Scientist: The target is plasmid maintenance system killer protein: MQLKFVTNYLYLLFTDPYFQDKQIGIKATGAYRLIVNYLLSVHRISDLYQASFLNLSQCNDGSGHYSITVNSKCNLIIQIENEQIVLHRLDLQDHQK

The starting nanobody, numbered sequentially along its chain, is: ELQLVESGGGLVQAGGSLTVSCAASGFTVSGHNVGWSRQAPGKERELVAGINFDGDTNYADTVKGRFTISRDNAKNTLYLQMNSLKPEDTAMYYCARLFPGQDFDTASVDYWGQGTQVTVSG

This is the structural model for those sequences.
Amino acid sequence: MQLKFVTNYLYLLFTDPYFQDKQIGIKATGAYRLIVNYLLSVHRISDLYQASFLNLSQCNDGSGHYSITVNSKCNLIIQIENEQIVLHRLDLQDHQK
Amino acid sequence: ELQLVESGGGLVQAGGSLTVSCAASGFTVSGHNVGWSRQAPGKERELVAGINFDGDTNYADTVKGRFTISRDNAKNTLYLQMNSLKPEDTAMYYCARLFPGQDFDTASVDYWGQGTQVTVSG
């Protein structure tokens, strides 16, 4: 699957092994990289919808974007179009205790 | 709302200089790769200058040595200084936001501005 990264942050977080965001931490960074590698391996959009471990869900904001769970605190927002996936941002979810 | 608004276009004599600018809103120039494209009458759009978040620049061979891209991150503004202008530089000039990790061509463009006209008379 073709991937495009909207920001240099998302691109460096995937491509540079020394790039860190201490706010999300090492575990979330690792999970992000595994998700991006999986997205690269997808041959058909239909297979993406079948991957239950992504917790792929449509955003409730009318954008037509999708949310993938990175961890309990962090989601990856993507757009699916024309046999490509556009990575828009990481959203930090509200902390719940 | 994402916007790119170009300004500073106009009529200039061959051999002259002109600077065009682009005010960005809805995103930060410092977090993205940005650039300038142009479309001459009857021609395809082409990417003429780009600047990465880290300051690295790229230029089309046709403008190399004559054009200089720069940015002001505090003003969220992109500039193109054009020197030694030629009649073939006549085009609509578009500010662009670019996807990282792509070849230097129009396929890398995420979003175009409205454009500003530059006309070079001989």
């Amino acid at each position: 699957m073709q991937l495009k990264f909207v920001t240099n942050y998302l691109y460096l977080l995937f491509t540079d092994p020394y790039f860190q965001d201490k706010q999300i931490g090492i575990k979330a960074t690792g999970a992000y990289r595994l998700i991006v590698n999986y997205l690269l391996s997808v041959h058909r959009i239909s297979d993406l919808y079948q991957a239950s471990f992504l917790n792929l869900s449509q955003c409730n904001d009318g954008s037509g974007h999708y949310s993938i769970t990175v961890n309990s605190k962090c989601n990856l927002i993507i757009q699916i179009e024309n046999e490509q996936i556009v990575l828009h941002r990481l959203d930090l979810q509200d902390h719940q205790k | 709302e994402l916007q790119l608004v170009e300004s500073g276009g106009g009529l200039v004599q061959a051999g002259g200089s002109l600077t065009v600018s682009c005010a960005a809103s809805g995103f930060t120039v410092s977090g993205h790769n940005v650039g300038w494209s142009r479309q001459a009458p009857g021609k395809e759009r082409e990417l003429v200058a780009g600047i990465n978040f880290d300051g690295d620049t790229n230029y089309a061979d046709t403008v190399k040595g004559r054009f200089t891209i720069s940015r002001d991150n505090a003003k969220n503004t992109l500039y193109l200084q054009m020197n030694s202008l030629k009649p073939e530089d006549t085009a609509m000039y578009y500010c662009a936001r670019l996807f990282p990790g792509q070849d230097f061509d129009t396929a890398s463009v995420d979003y175009w501005g409205q454009g500003t006209q530059v006309t070079v008379s001989g």

Colleague: All structures and substitution effects here are computed predictions, not measurements.

Scientist: Is the nanobody's F99M variant a stronger or weaker binder than the start, our reference?

Colleague: Much weaker, by prediction. Phe99 in CDR3 rests against target Lys4 and Val6, while the methionine variant has no reliable placement. A flexible chain probably cannot replace the flat aromatic surface.

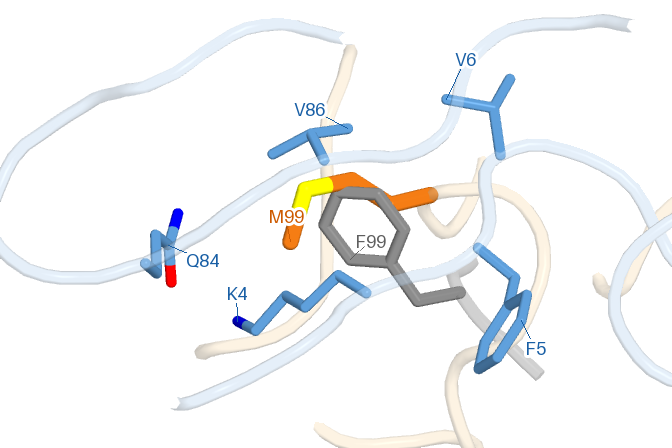
F99M is overlaid on the earlier pose, with the old side chain gray, the new one orange, and target residues including Lys4, Val6 and Val86 blue. In every panel, a dashed line is a polar contact in that particular model; the description keeps to bonds found in a majority of the models.

Scientist: How does a variant with R97Y and G101R bind?

Colleague: It is predicted to bind far more weakly than the reference. In CDR3, Arg97 only grazes target Val6, and Gly101 target Tyr11. Such light contacts do not explain the loss, and either substitution could be responsible.

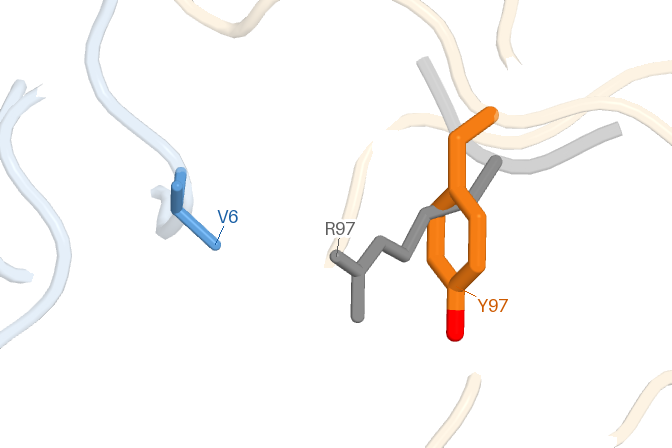
R97Y is overlaid on the earlier pose beside target Val6.

Scientist: Could Q102G weaken the interaction?

Colleague: Yes, it is expected to weaken it greatly. Gln102 in CDR3 lies against target Lys4. Glycine removes that side chain and may also loosen the loop.

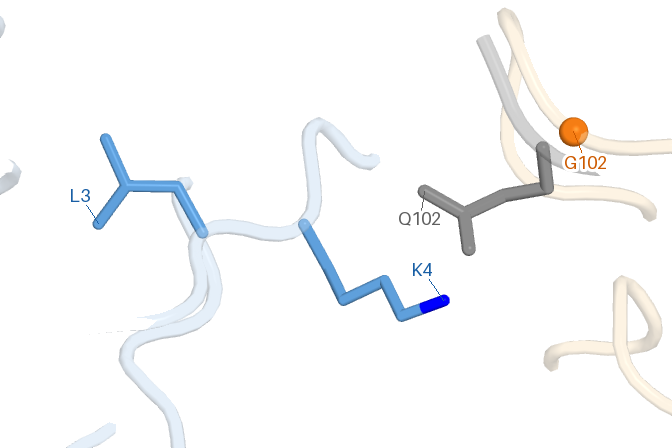
Q102G is shown with target Leu3 and Lys4.

Scientist: Where does P100S fall: stronger binder, weaker binder or no change?

Colleague: A much weaker binder in the prediction. Pro100 in CDR3 nestles against target Phe5, Asn8 and Tyr11, whereas serine leaves the complex uncertain. Its polar hydroxyl may suit this largely aromatic patch poorly.

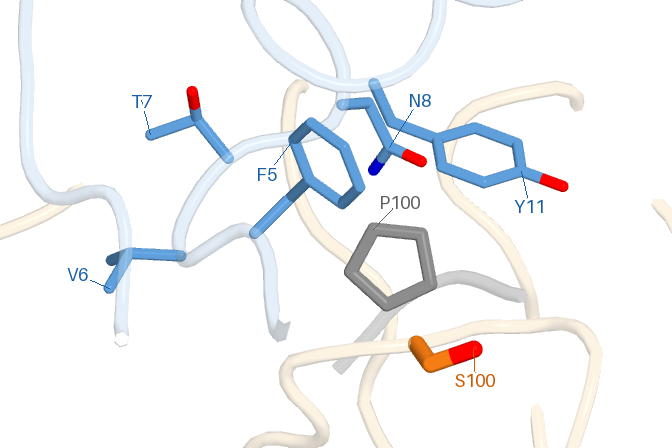
P100S is overlaid on the earlier pose near target Phe5, Asn8 and Tyr11.

Scientist: Is G31D stronger or weaker than the reference?

Colleague: Stronger, as modelled, so it becomes the reference. This CDR1 position keeps its backbone hydrogen bond to target Asn8 and adds one joining the two backbones. The aspartate may help indirectly, by favoring a suitable loop shape.

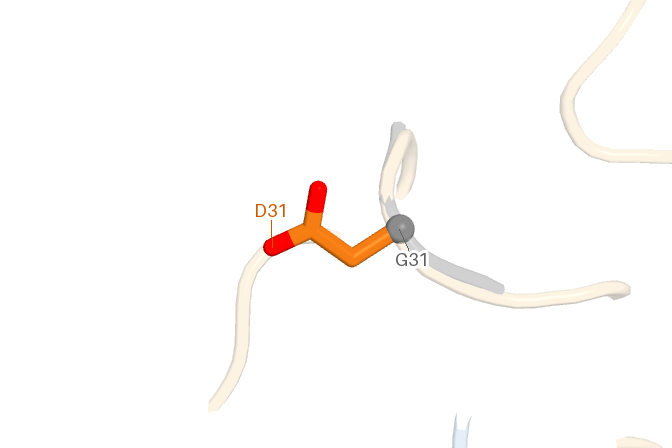
G31D is shown with no target residue close enough to draw.

Scientist: Describe binding when G101D and Q102G are added.

Colleague: Predicted binding is far weaker, with no dependable arrangement. The pair puts a charge near target Tyr11 and removes the glutamine beside target Lys4. Q102G is already harmful alone, so this says little about G101D.

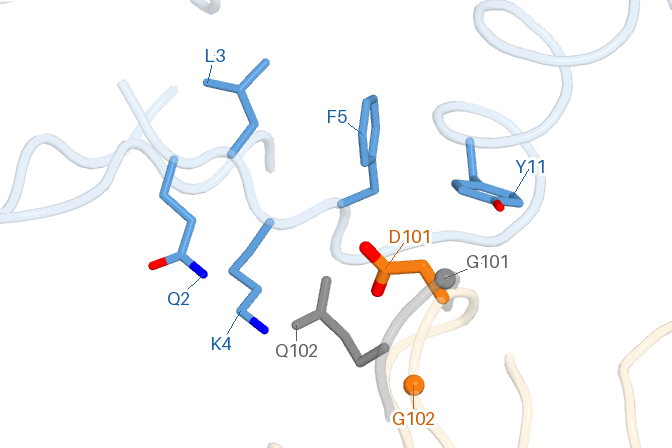
G101D and Q102G are shown near target Lys4, Phe5 and Tyr11.

Scientist: Could N33S with F99Y weaken the interaction?

Colleague: Unlikely; the pair is predicted to strengthen it greatly, and both carry forward. In CDR1, Ser33 hydrogen-bonds to target Asn8 as asparagine does, and adds a bond through its backbone. Tyr99 keeps the ring's contacts with target Lys4, Val6 and Val86 but loses Phe5.

Elsewhere, binder His32 gains a backbone hydrogen bond to target Asn8, and binder Phe53 reaches target Tyr11. Target Asn8 loses a bond from binder Asp31 and its contact with binder Pro100. Neither substitution can take sole credit.

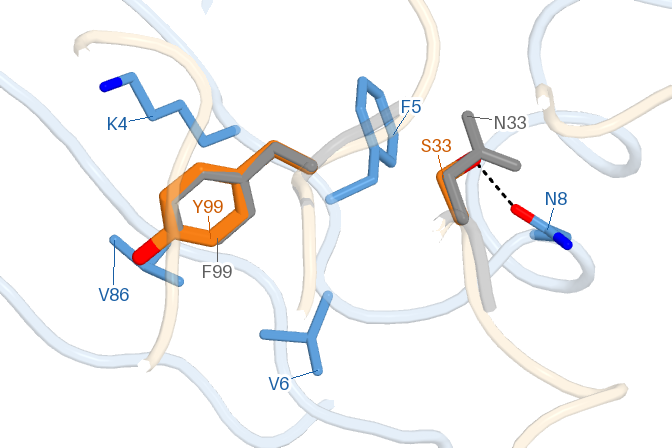
N33S and F99Y are shown near target Lys4, Val6, Asn8 and Val86.

Scientist: How would you classify S33E with A107L: stronger, weaker or unchanged?

Colleague: Weaker, by prediction. Glu33 keeps the backbone bond to target Asn8 but loses serine's side-chain bond. In CDR3, Ala107's backbone bond to target Lys4 gives way to a faint touch from leucine. Either loss could matter.

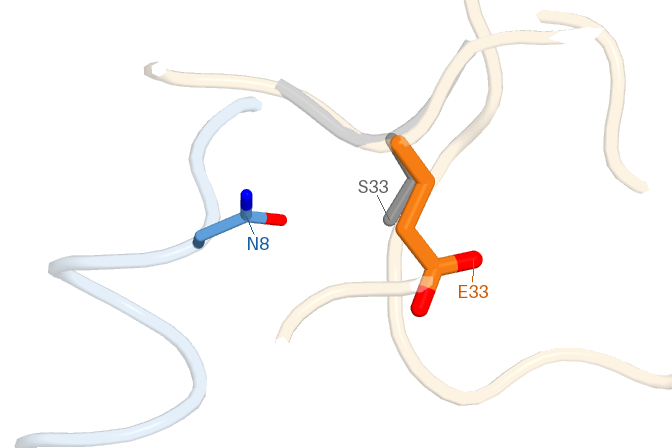
S33E is shown beside target Asn8.

Scientist: Do S33Q and P100F make a stronger or weaker binder?

Colleague: A far weaker one, as computed, with no settled placement. Ser33 bonds to target Asn8, and Pro100 now sits against target Phe5, Thr7 and Tyr11. Both replacements are larger, so crowding at either site is plausible.

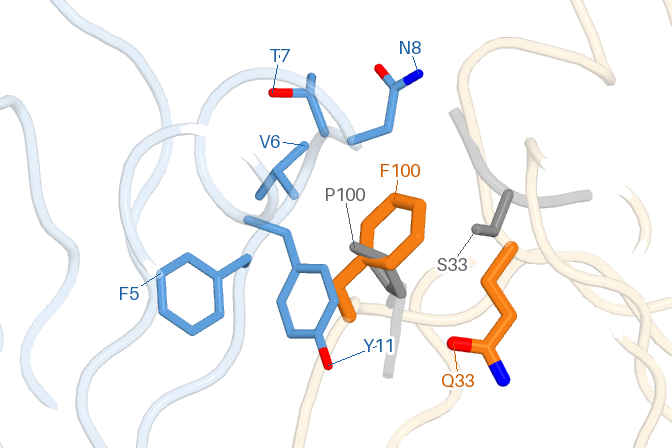
S33Q and P100F are shown near target Phe5, Thr7, Asn8 and Tyr11.

Scientist: How does R97Y alone compare with the reference?

Colleague: It is predicted to bind much more weakly. Arg97 merely brushes target Val6, so the contacts do not explain why. The arginine may support the shape of CDR3.

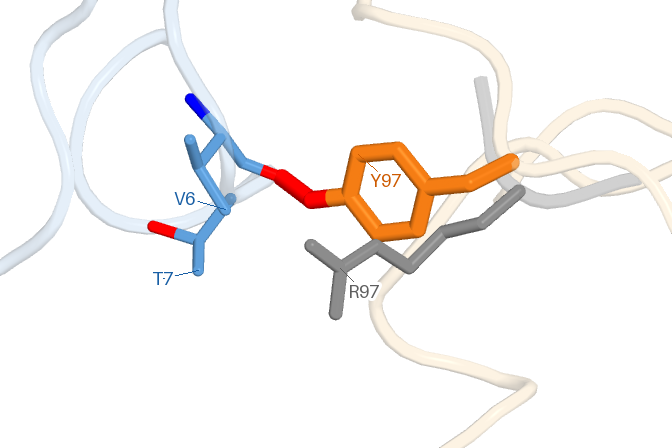
R97Y is shown with target Val6 and Thr7.

Scientist: Could D31S with P100E weaken binding?

Colleague: Yes, a large loss is predicted, and the complex becomes uncertain. Asp31 bonds backbone to backbone with target Asn8, while Pro100 meets target Phe5 and Tyr11. A charge against those rings may be costly, though D31S could contribute.

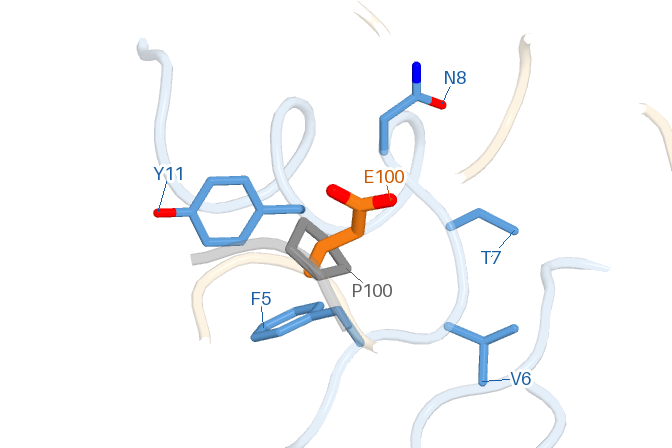
P100E is shown near target Phe5, Thr7 and Tyr11.

Scientist: Which is it for F53Y with P100G: stronger, weaker or no change?

Colleague: Much weaker, as modelled. Phe53 in CDR2 lies against target Asn8, Tyr11 and Leu12 on a helix, where an added hydroxyl may not fit. Glycine removes proline's packing surface and rigidity. The two effects cannot be separated.

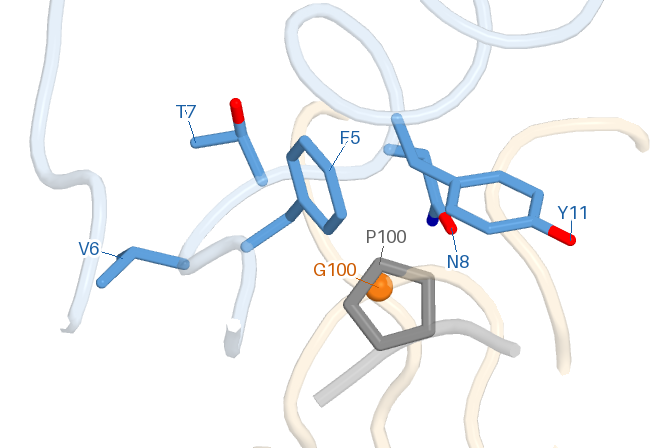
P100G is shown near target Phe5, Thr7 and Tyr11.

Scientist: Is the variant with N58K and G101D stronger or weaker?

Colleague: Far weaker, by prediction. Asn58 in CDR2 has no lasting target contact, and Gly101 only skims target Tyr11, so the contacts offer little explanation.

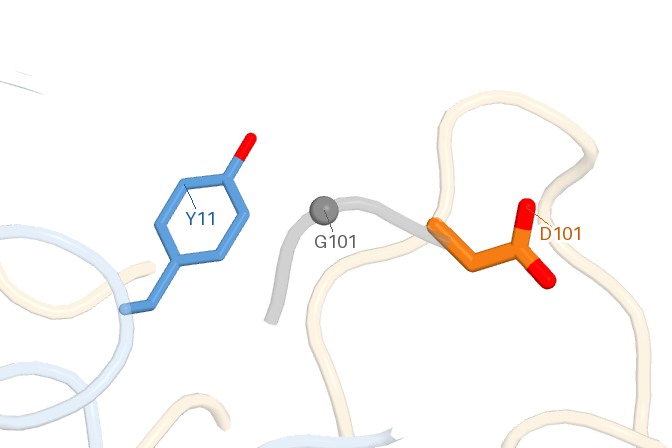
G101D is overlaid on the earlier pose beside target Tyr11.

Scientist: Describe binding with G101H and D110T.

Colleague: It is expected to be much weaker than with the reference. Gly101 has only marginal contact with target Tyr11, as does CDR3's Asp110 with target Val6. Either substitution might distort the loop.

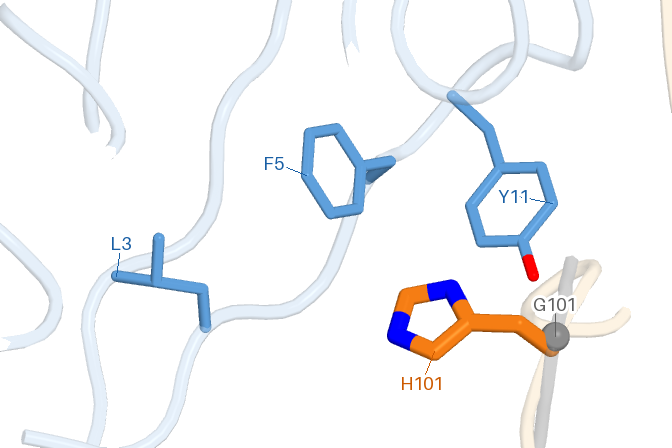
G101H is overlaid on the earlier pose near target Leu3, Phe5 and Tyr11.

Scientist: Could Y99R weaken the interaction?

Colleague: Yes, severely, the prediction suggests. Tyr99 covers target Lys4, Val6 and Val86, while arginine yields no convincing complex. It would bring positive charge beside a lysine and two nonpolar valines. Together with F99M, this suggests a preference for an aromatic ring.

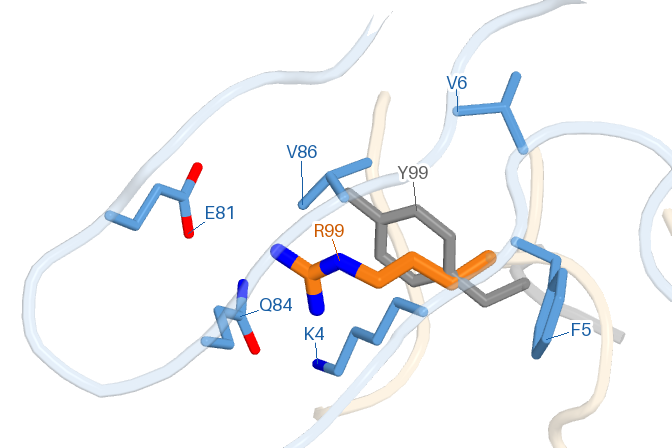
Y99R is overlaid on the earlier pose near target Lys4, Val6 and Val86.

Scientist: Sort G101D alone as stronger, weaker or unchanged.

Colleague: Much weaker in the prediction, so it needs no second substitution to do harm. Gly101's slight contact with target Tyr11 cannot account for that. The loop may need backbone angles that favor glycine, or lack room for a side chain.

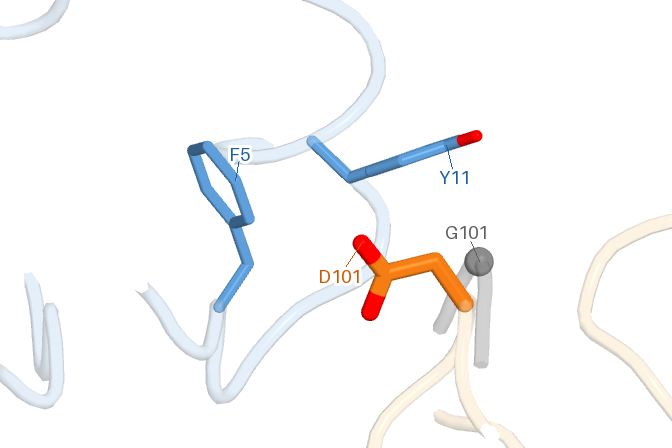
G101D is shown with target Phe5 and Tyr11.

Scientist: Do H32L and A107D give a stronger or weaker binder?

Colleague: A far weaker one, as computed. His32 in CDR1 lies against target Val6 and Thr7 and hydrogen-bonds to that valine's backbone, which leucine's side chain cannot do. Asp107 might also disturb the backbone bond to target Lys4, so the cause stays open.

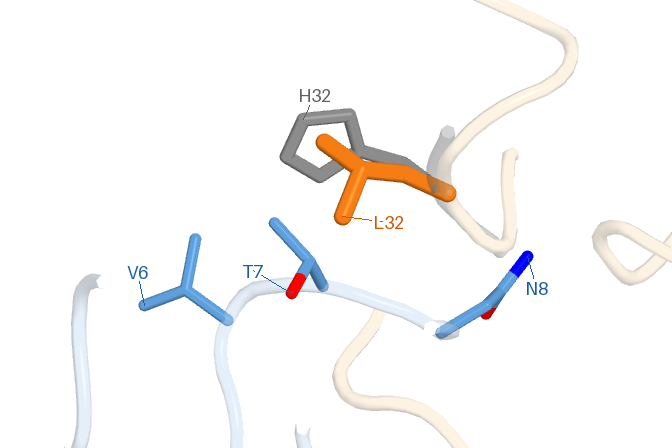
H32L is overlaid on the earlier pose near target Val6, Thr7 and Asn8.

Scientist: How does the variant with Y99F and P100A bind?

Colleague: It is predicted to bind more tightly, and becomes the reference. Phe99 regains target Phe5 while keeping Lys4, Val6 and Val86. Ala100 gives up proline's packing against target Phe5 and Thr7, keeps Tyr11, and forms a backbone-to-backbone hydrogen bond with Phe5. Alanine has the backbone NH that proline lacks, which may allow this, although neither substitution is isolated.

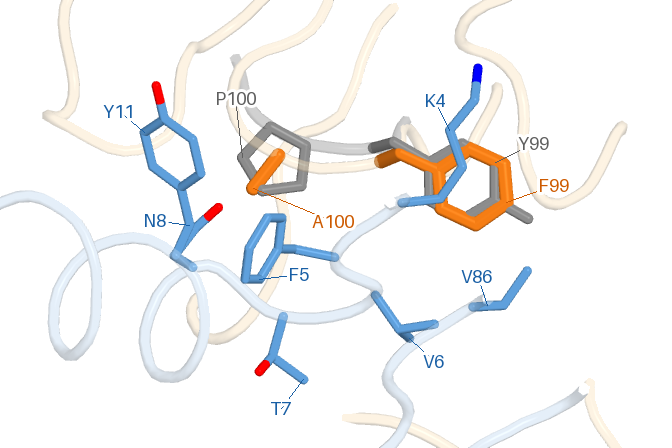
Y99F and P100A are shown near target Lys4, Phe5, Val6, Tyr11 and Val86.

Scientist: Could S33N with G101V weaken binding?

Colleague: Yes, it is expected to weaken sharply, leaving no trustworthy placement. Restoring asparagine may disturb the way Ser33 bonds to target Asn8, while branched valine may strain the loop near target Tyr11.

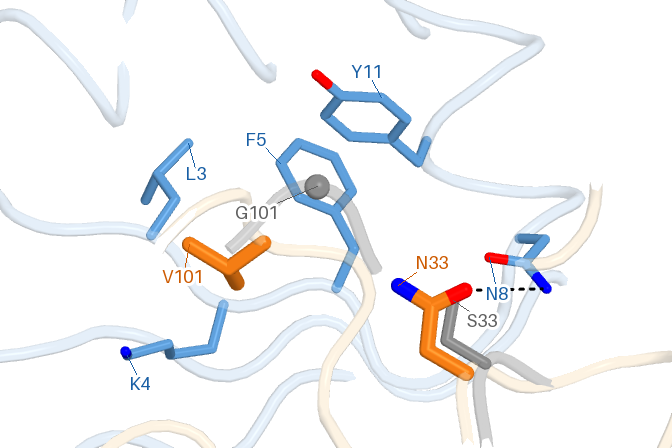
S33N and G101V are shown near target Phe5, Asn8 and Tyr11.

Scientist: Which design is best overall?

Colleague: The one carrying G31D, N33S and P100A, with position 99 back to phenylalanine. Its interface is confidently modelled, and its predicted binding is far better than the start's.

Its sequence is: ELQLVESGGGLVQAGGSLTVSCAASGFTVSDHSVGWSRQAPGKERELVAGINFDGDTNYADTVKGRFTISRDNAKNTLYLQMNSLKPEDTAMYYCARLFAGQDFDTASVDYWGQGTQVTVSG

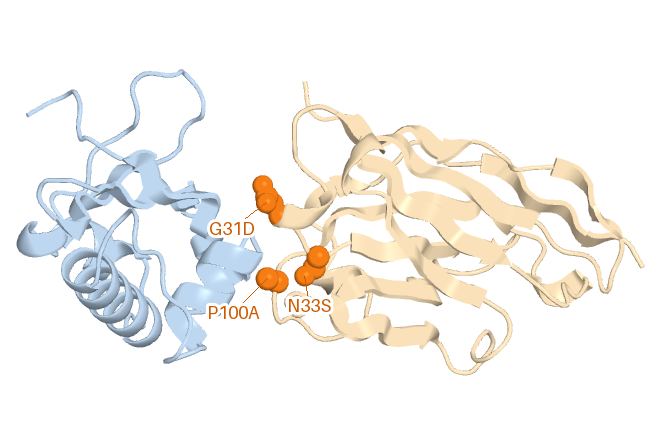
The final complex shows the target in pale blue, the binder in pale orange, and the side chains changed by G31D, N33S and P100A as orange spheres.

Scientist: What does this target want from a binder?

Colleague: The predictions favor a CDR1 that hydrogen-bonds to target Asn8 through the backbones of Asp31, His32 and Ser33, with a small polar side chain at 33 and His32 also bonding to target Val6. They favor aromatic rings, with binder Phe53 against the target helix and binder Phe99 across target Lys4, Phe5, Val6 and Val86. Binder position 100 appears to suit a small nonpolar residue whose backbone can pair with target Phe5, while binder Gln102 rests on and hydrogen-bonds to target Lys4.

They also favor keeping the binder's Arg97 and Gly101, however little these touch the target. They disfavor methionine or arginine at 99, serine at 100 and glycine at 102. Larger or charged residues at 33 and 100 look risky too, though that evidence comes only from paired substitutions.